User: How does a small helical binder grip a site made largely of acidic side chains and exposed loop backbone, with little hydrophobic surface to bury? The target is L-fucose mutarotase from Actinomycetes, and the binder has 63 residues.

Target sequence: MLLGIDPLLTGELLSALDAMGHSDGICVADAHFPAARLGRRVLDLPGAGTPAVVRAVRSVLPLDDTDPLDLMQPADDGRLPVQDELVTAARLDPAEARMVERHAFYDLAARCFVVVRTGETRTYGNAIVRKGVVPAAREGA

Starting binder: HLSEEEKKKILKQYSAIANALQPYWSQAKREAKQGDEEAKELAKIYKILLRMVYAAMKETQAQ

Backbone model:
Amino acid sequence: MLLGIDPLLTGELLSALDAMGHSDGICVADAHFPAARLGRRVLDLPGAGTPAVVRAVRSVLPLDDTDPLDLMQPADDGRLPVQDELVTAARLDPAEARMVERHAFYDLAARCFVVVRTGETRTYGNAIVRKGVVPAAREGA
Amino acid sequence: HLSEEEKKKILKQYSAIANALQPYWSQAKREAKQGDEEAKELAKIYKILLRMVYAAMKETQAQ
């Protein structure tokens, strides 16, 4: 646990986030998601829900300008409460979340740099967050 | 007050509209990033349209 760093940002997760390139995705997966089958690199956060993990990631990760957040299209369409929480956690306008059909979402997740397997039990609680360009303002801090 | 079947029909229509608009907004954002001034304005317009669709979805779900 580090001062100024969300406790969910473990050393492994921070290492993965730092290593991601521009436009690389991180899939924050609910407990129903086939993370072990699809993810080439899987990190476990079983005590957390997906909105909390997205919020933690967003505290250190700049987002892609074009497609910052993908959510899995529910079977009955619309958006579920867990998905509203994911948009809020990403600090995005609701319009900035792209709804992706379930199988297409699996394909996108398989191409993500890392999949975080969480304890989120609500269905459709998955998100893909894409890394943007890191600001060069470090010296002014 | 809407029945669950009425909600499903309306939500399907809004999802189809959002899905149809999303690629155009993504493209306008890419072109705007490349300096296209008309694309900057289109990106603003598509964002407003998608916000309206999302707001309508939320209103429908609250019925």

Model: It starts with a largely polar grip. Binder K33, R51 and K58 form salt bridges with target D65, D93 and D84 respectively, while binder W25 and Y54 lie against the helical stretch from target P94 to E96. These structures and all the outcomes are computed, not measured. Each variant is compared with the baseline, the best design up to that point.

User: How would you characterise the impact of W25→F on the bound state?

Model: It is predicted to be greatly stabilised, and this variant becomes the baseline. On the binder's first helix, tryptophan touches target A95 and E96, whereas phenylalanine touches only A95. Binder K47 gains a salt bridge to target E96 and binder R30 meets target T66, though binder R51 loses its packing against target D93. The smaller ring may let its neighbours settle closer.

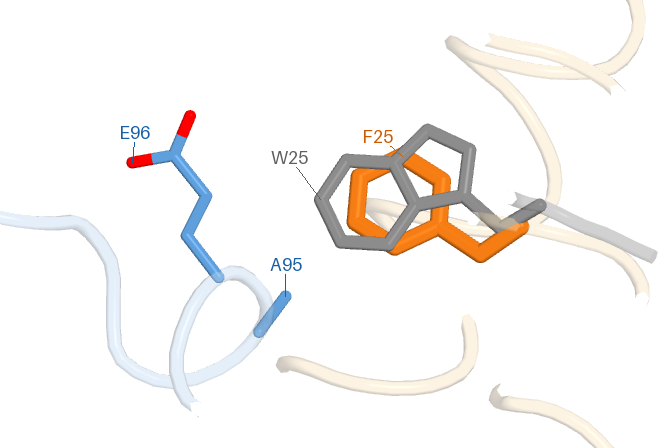
W25→F beside target A95 and E96, with the old side chain gray, the new one orange and target residues blue. The close-ups each come from a single predicted structure, whose polar contacts are dashed; a bond that most other predictions lack is treated as absent in the text.

User: Does L11→M + S15→H + L50→R + K58→Y favour binding or disfavour it?

Model: It strongly disfavours it, by prediction. Binder Y58 hydrogen-bonds to target D84 and binder R50 to the target backbone, but R50 also sits near the like charge of target R79. Binder F25 and Y54 lose contact with target A95 and P94 respectively. Repulsion may contribute, although no single swap can be blamed.

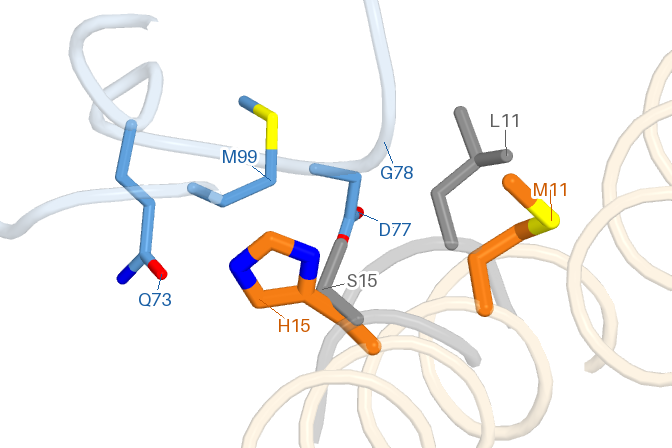
S15→H and L11→M with target Q73, D77, G78 and M99.

User: Tell me plainly whether Q61→L helps or harms binding.

Model: It harms predicted binding. This glutamine, near the end of the second helix, hydrogen-bonds to the backbone of target R79, which a leucine side chain cannot do. New contacts from binder S15 and M57 to the same loop apparently fail to compensate.

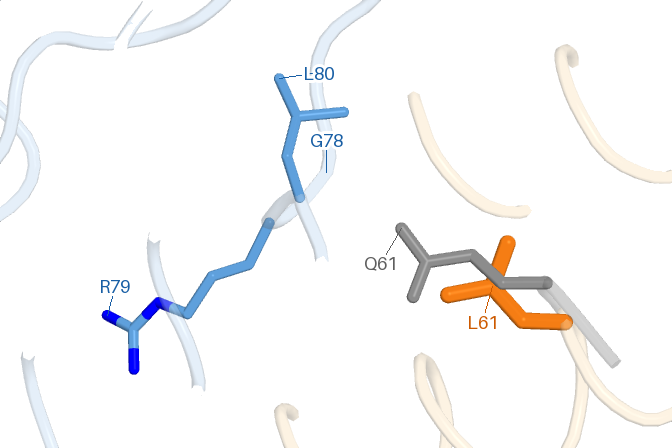
Q61→L with target G78, R79 and L80.

User: What is your verdict on K58→E: a help, a hindrance or neither?

Model: A major hindrance, as modelled. In the baseline, the lysine only grazes target D84, and glutamate finds no lasting partner. Placing a negative charge near that aspartate probably costs more than losing the faint contact.

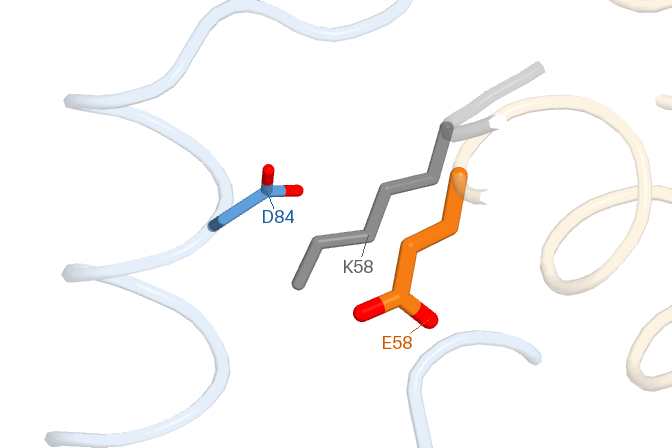
K58→E with target D84.

User: Does binding survive R30→Q intact?

Model: Yes, predicted binding is about the same, and the baseline keeps its arginine. That side chain rests against target T66, which glutamine hardly reaches, so the contact seems to contribute little.

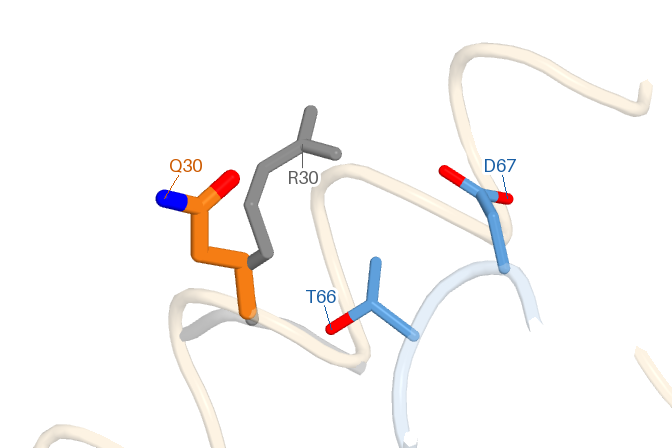
R30→Q with target T66 and D67.

User: What does L11→F do to the bound state?

Model: The modelled complex is greatly destabilised. Leucine on the first helix lies against target G78, while phenylalanine meets target D77 instead, and binder Q61 loses its bond to the target R79 backbone. Glycine allows a close approach, which a bulky ring may spoil.

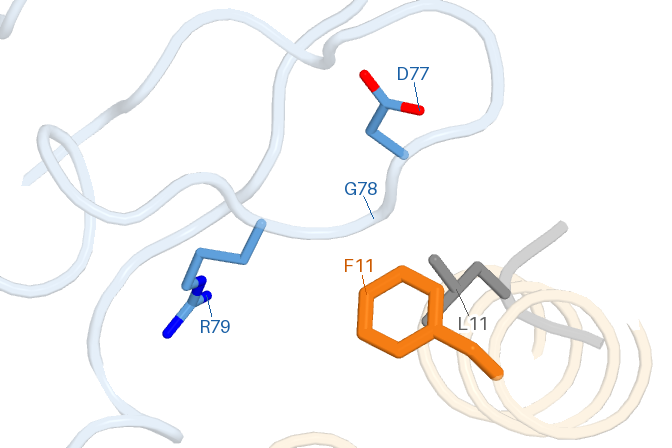
L11→F with target D77, G78 and R79.

User: Is L50→V favourable or unfavourable for binding?

Model: Unfavourable, in the prediction. Both side chains reach target A95 from the second helix, but with valine, binder Y54 loses its own contact with that alanine. The shorter, beta-branched residue may support this small nonpolar patch less well.

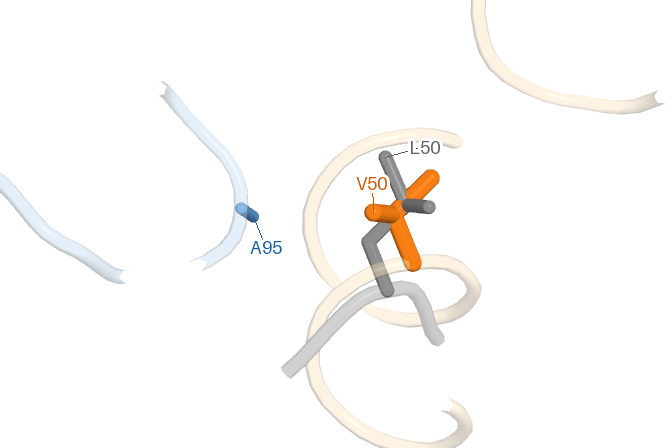
L50→V with target A95.

User: Does L11→M alone help or harm?

Model: It harms computed binding. Methionine only brushes target G78 and R79, where leucine sits against G78. Binder M57 picks up a contact with that glycine, but a flexible chain at position 11 seems a poor substitute for leucine's shape.

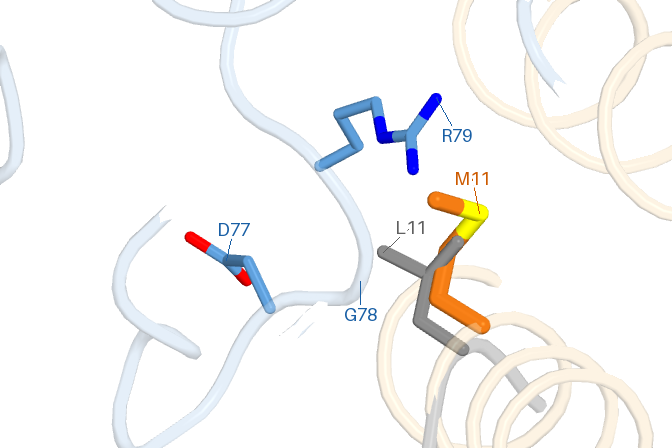
L11→M with target D77, G78 and R79.

User: Would you call K29→L a help, a hindrance or neither?

Model: A large predicted hindrance. This first-helix lysine lies along target T66 and donates a hydrogen bond to its backbone. Leucine scarcely reaches target D65 or T66, and the loss of both a donor and a positive charge beside an acidic loop probably explains the drop.

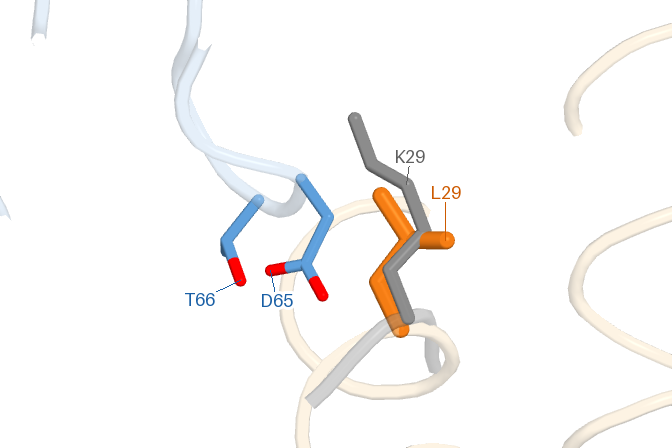
K29→L with target D65 and T66.

User: Does binding hold up after Q22→E?

Model: No, it is predicted to weaken sharply. The first-helix glutamine leans against target R98, so glutamate might look like a natural partner. However, the variant cannot be placed reliably on the target, leaving no contacts to interpret. Repulsion from the generally acidic site is one possibility.

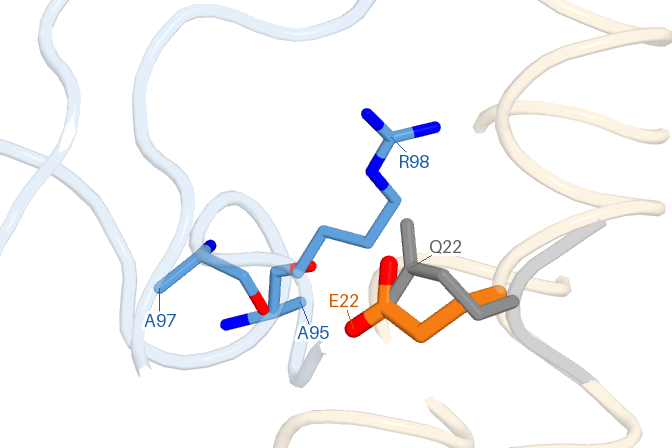
Q22→E, laid onto the baseline's pose, with target A95, A97 and R98.

User: How does K8→R + Y24→K + I48→A + Q61→K affect the bound state?

Model: It destabilises the computed complex. Binder R8 meets target D76, and binder K61 keeps the bond to the target R79 backbone while adding a salt bridge to target D84. Those gains do not explain the decline. Binder positions 24 and 48 have no consistent target contact before or after, so an effect on the binder's own fold is possible.

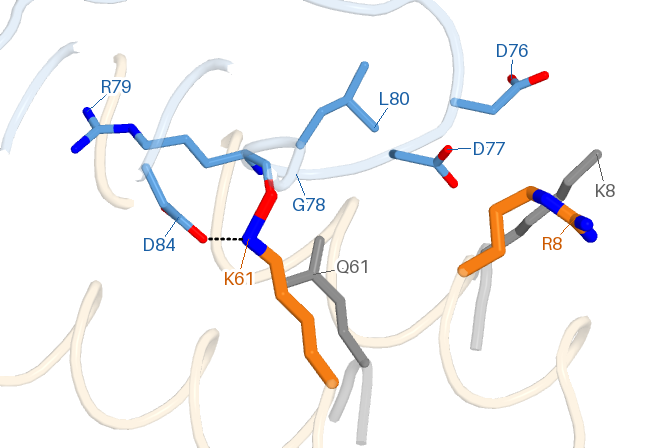
Q61→K and K8→R with target D76, D77, R79 and D84.

User: Does K8→Y + S26→H + R30→Q + L50→F favour binding or disfavour it?

Model: It heavily disfavours modelled binding. Binder Y8 gains a hydrogen bond to target D76, while binder H26, Q30 and F50 keep their predecessors' contacts with target D67, T66 and A95 respectively. The contacts offer no clear cause, though extra bulk at positions 26 and 50 is a candidate.

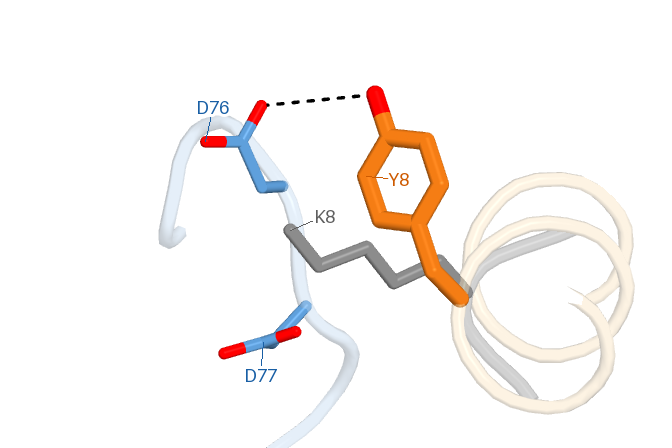
K8→Y with target D76 and D77.

User: Plainly, does K44→E help or harm?

Model: It helps predicted binding and joins W25→F in the baseline. Neither residue at this second-helix position stays in contact with the target. Elsewhere, binder S15 engages target D77 and the G78 backbone, and binder Y54 reaches target M99. The effect looks indirect, perhaps through the charge balance of a lysine-rich binder.

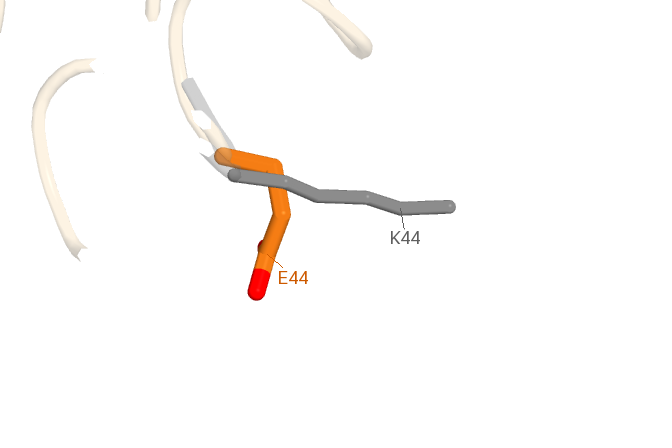
K44→E, with no target residue close enough to draw.

User: Your verdict on M57→Q: help, hindrance or neither?

Model: Neither, really, as computed, so the baseline stands. Glutamine keeps methionine's contact with target G78 and adds a hydrogen bond to the target R79 backbone, while binder Q61 gains one to target D77. Binder S15 loses its hold on that loop, so the changes may cancel.

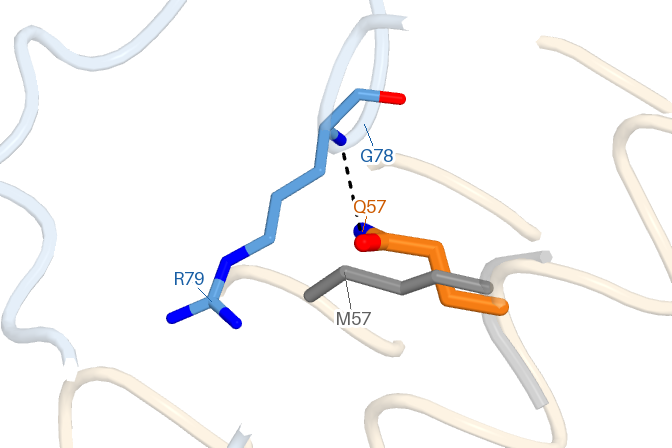
M57→Q with target G78 and R79.

User: Does binding survive L50→F on its own?

Model: No, it is expected to weaken greatly. The ring still touches target A95, and binder K29 gains a salt bridge to target E96, but binder S15 and R30 lose their contacts with separate target loops. Extra bulk over the alanine may shift the whole binder.

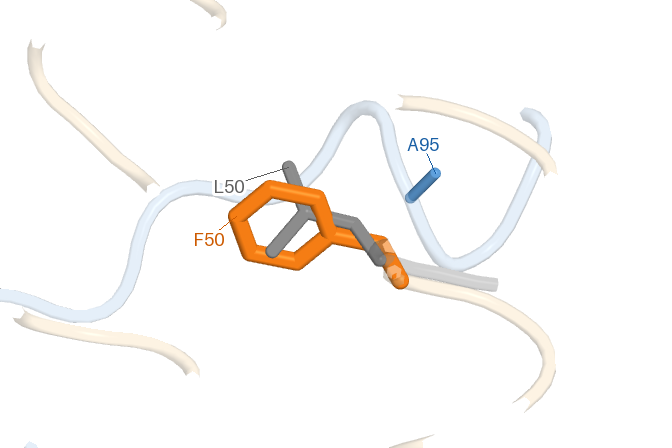
L50→F with target A95.

User: How would you describe the bound state after S26→A + K33→R + K47→T + L50→Y?

Model: Severely destabilised in the prediction, with no dependable placement on the target. Alanine cannot make serine's hydrogen bond to target D67, and threonine cannot make lysine's salt bridge to target E96. Tyrosine adds bulk where leucine meets target A95, while arginine at least keeps the charge that pairs with target D65. Their separate effects are unknown.

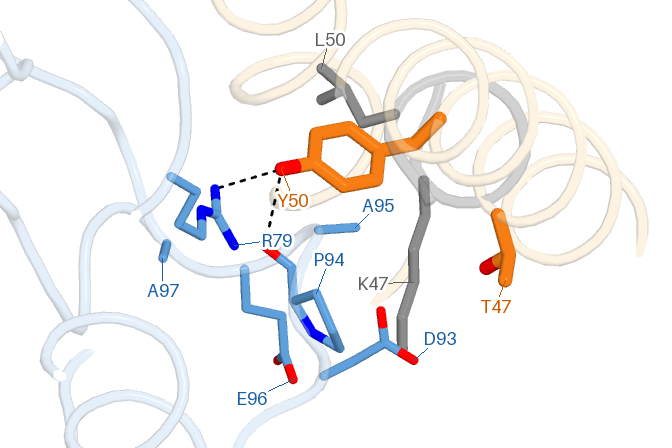
L50→Y and K47→T with target R79 and the stretch from D93 to A97.

User: Is binding favoured or disfavoured by S15→N + L49→M + A56→G + M57→Q?

Model: Favoured, by prediction, and all four swaps enter the baseline. Binder N15 hydrogen-bonds to the target D77 backbone, replacing serine's bonds to the D77 side chain and G78 backbone. Binder Q57 and K58 gain bonds to the target R79 backbone, and binder K8 and L11 settle against target D76 and D77. Binder positions 49 and 56 remain off the interface. A better fit to this loop is plausible, but no one swap earns the credit, and M57→Q alone makes little difference.

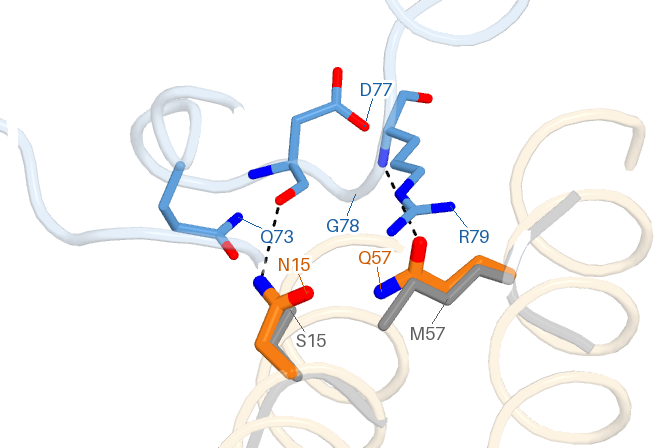
S15→N and M57→Q with target Q73, D77, G78 and R79.

User: Tell me whether L11→N helps or harms.

Model: It harms modelled binding. Leucine now rests against target D77, whereas asparagine only skims the loop. Binder Q57 and K58 lose their bonds to the target R79 backbone, and binder Q61 loses its bond to target D77. Leucine's packing may keep those polar partners aligned.

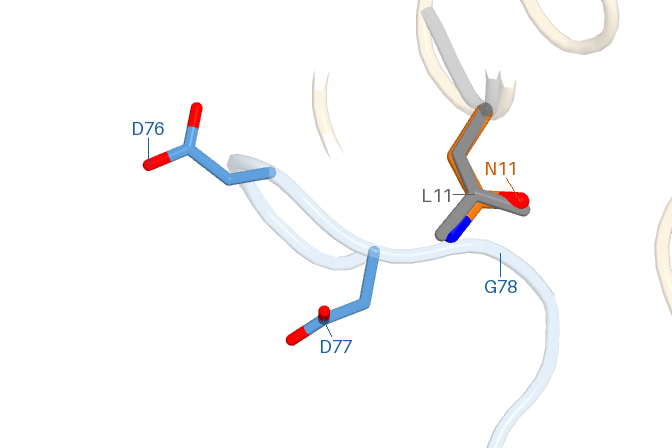
L11→N with target D76, D77 and G78.

User: Is S26→Y a help, a hindrance or neither?

Model: A severe hindrance, the prediction says. The first-helix serine hydrogen-bonds to target D67, while tyrosine bonds instead to the backbone of target A95, E96 and R98. Binder N15 and Q22 gain contacts, but binder K8, L11 and R30 lose theirs with target D76, D77 and T66. The large ring seems to make its new bonds at the expense of the wider fit.

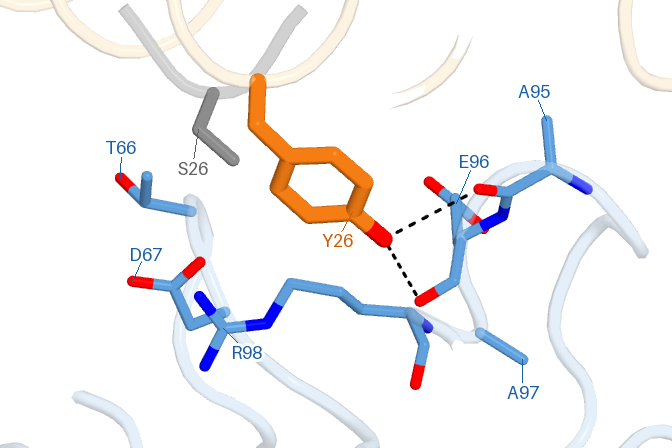
S26→Y with target T66, D67 and the stretch from A95 to R98.

User: Which design comes out best overall?

Model: The one carrying S15→N + W25→F + K44→E + L49→M + A56→G + M57→Q. It is predicted to bind far better than the start, and its interface is modelled with confidence.

Its sequence: HLSEEEKKKILKQYNAIANALQPYFSQAKREAKQGDEEAKELAEIYKIMLRMVYAGQKETQAQ

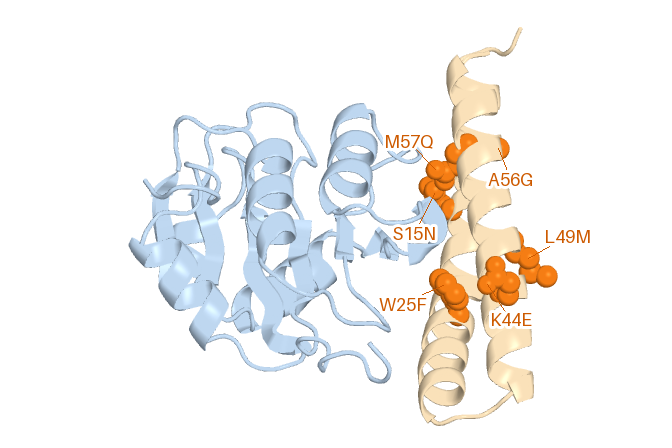
The whole final complex, with the target pale blue, the binder pale orange and side chains that differ from the start as orange spheres.

User: So what does this target want from a binder?

Model: The predictions favour closely sized nonpolar side chains surrounded by polar ones. Binder F25, L50 and Y54 cover the patch around target A95, with phenylalanine preferred to tryptophan at 25 and leucine to valine or phenylalanine at 50. Against the target loop from D76 to R79, they favour leucine at binder position 11, with binder N15, Q57, K58 and Q61 hydrogen-bonding to the backbone.

Binder K33, K47, R51 and K58 supply positive partners for target D65, E96, D93 and D84 respectively. The small binder S26 bonds to target D67, and binder K29 and Q22 to the backbone of target T66 and M99.

The predictions argue against glutamate at binder positions 22 and 58, leucine in place of the donors at 29 and 61, and aromatic rings at 11, 26 and 50. Negative charge can be welcome away from the interface, as at 44, and a new contact is no guarantee of a better fit overall.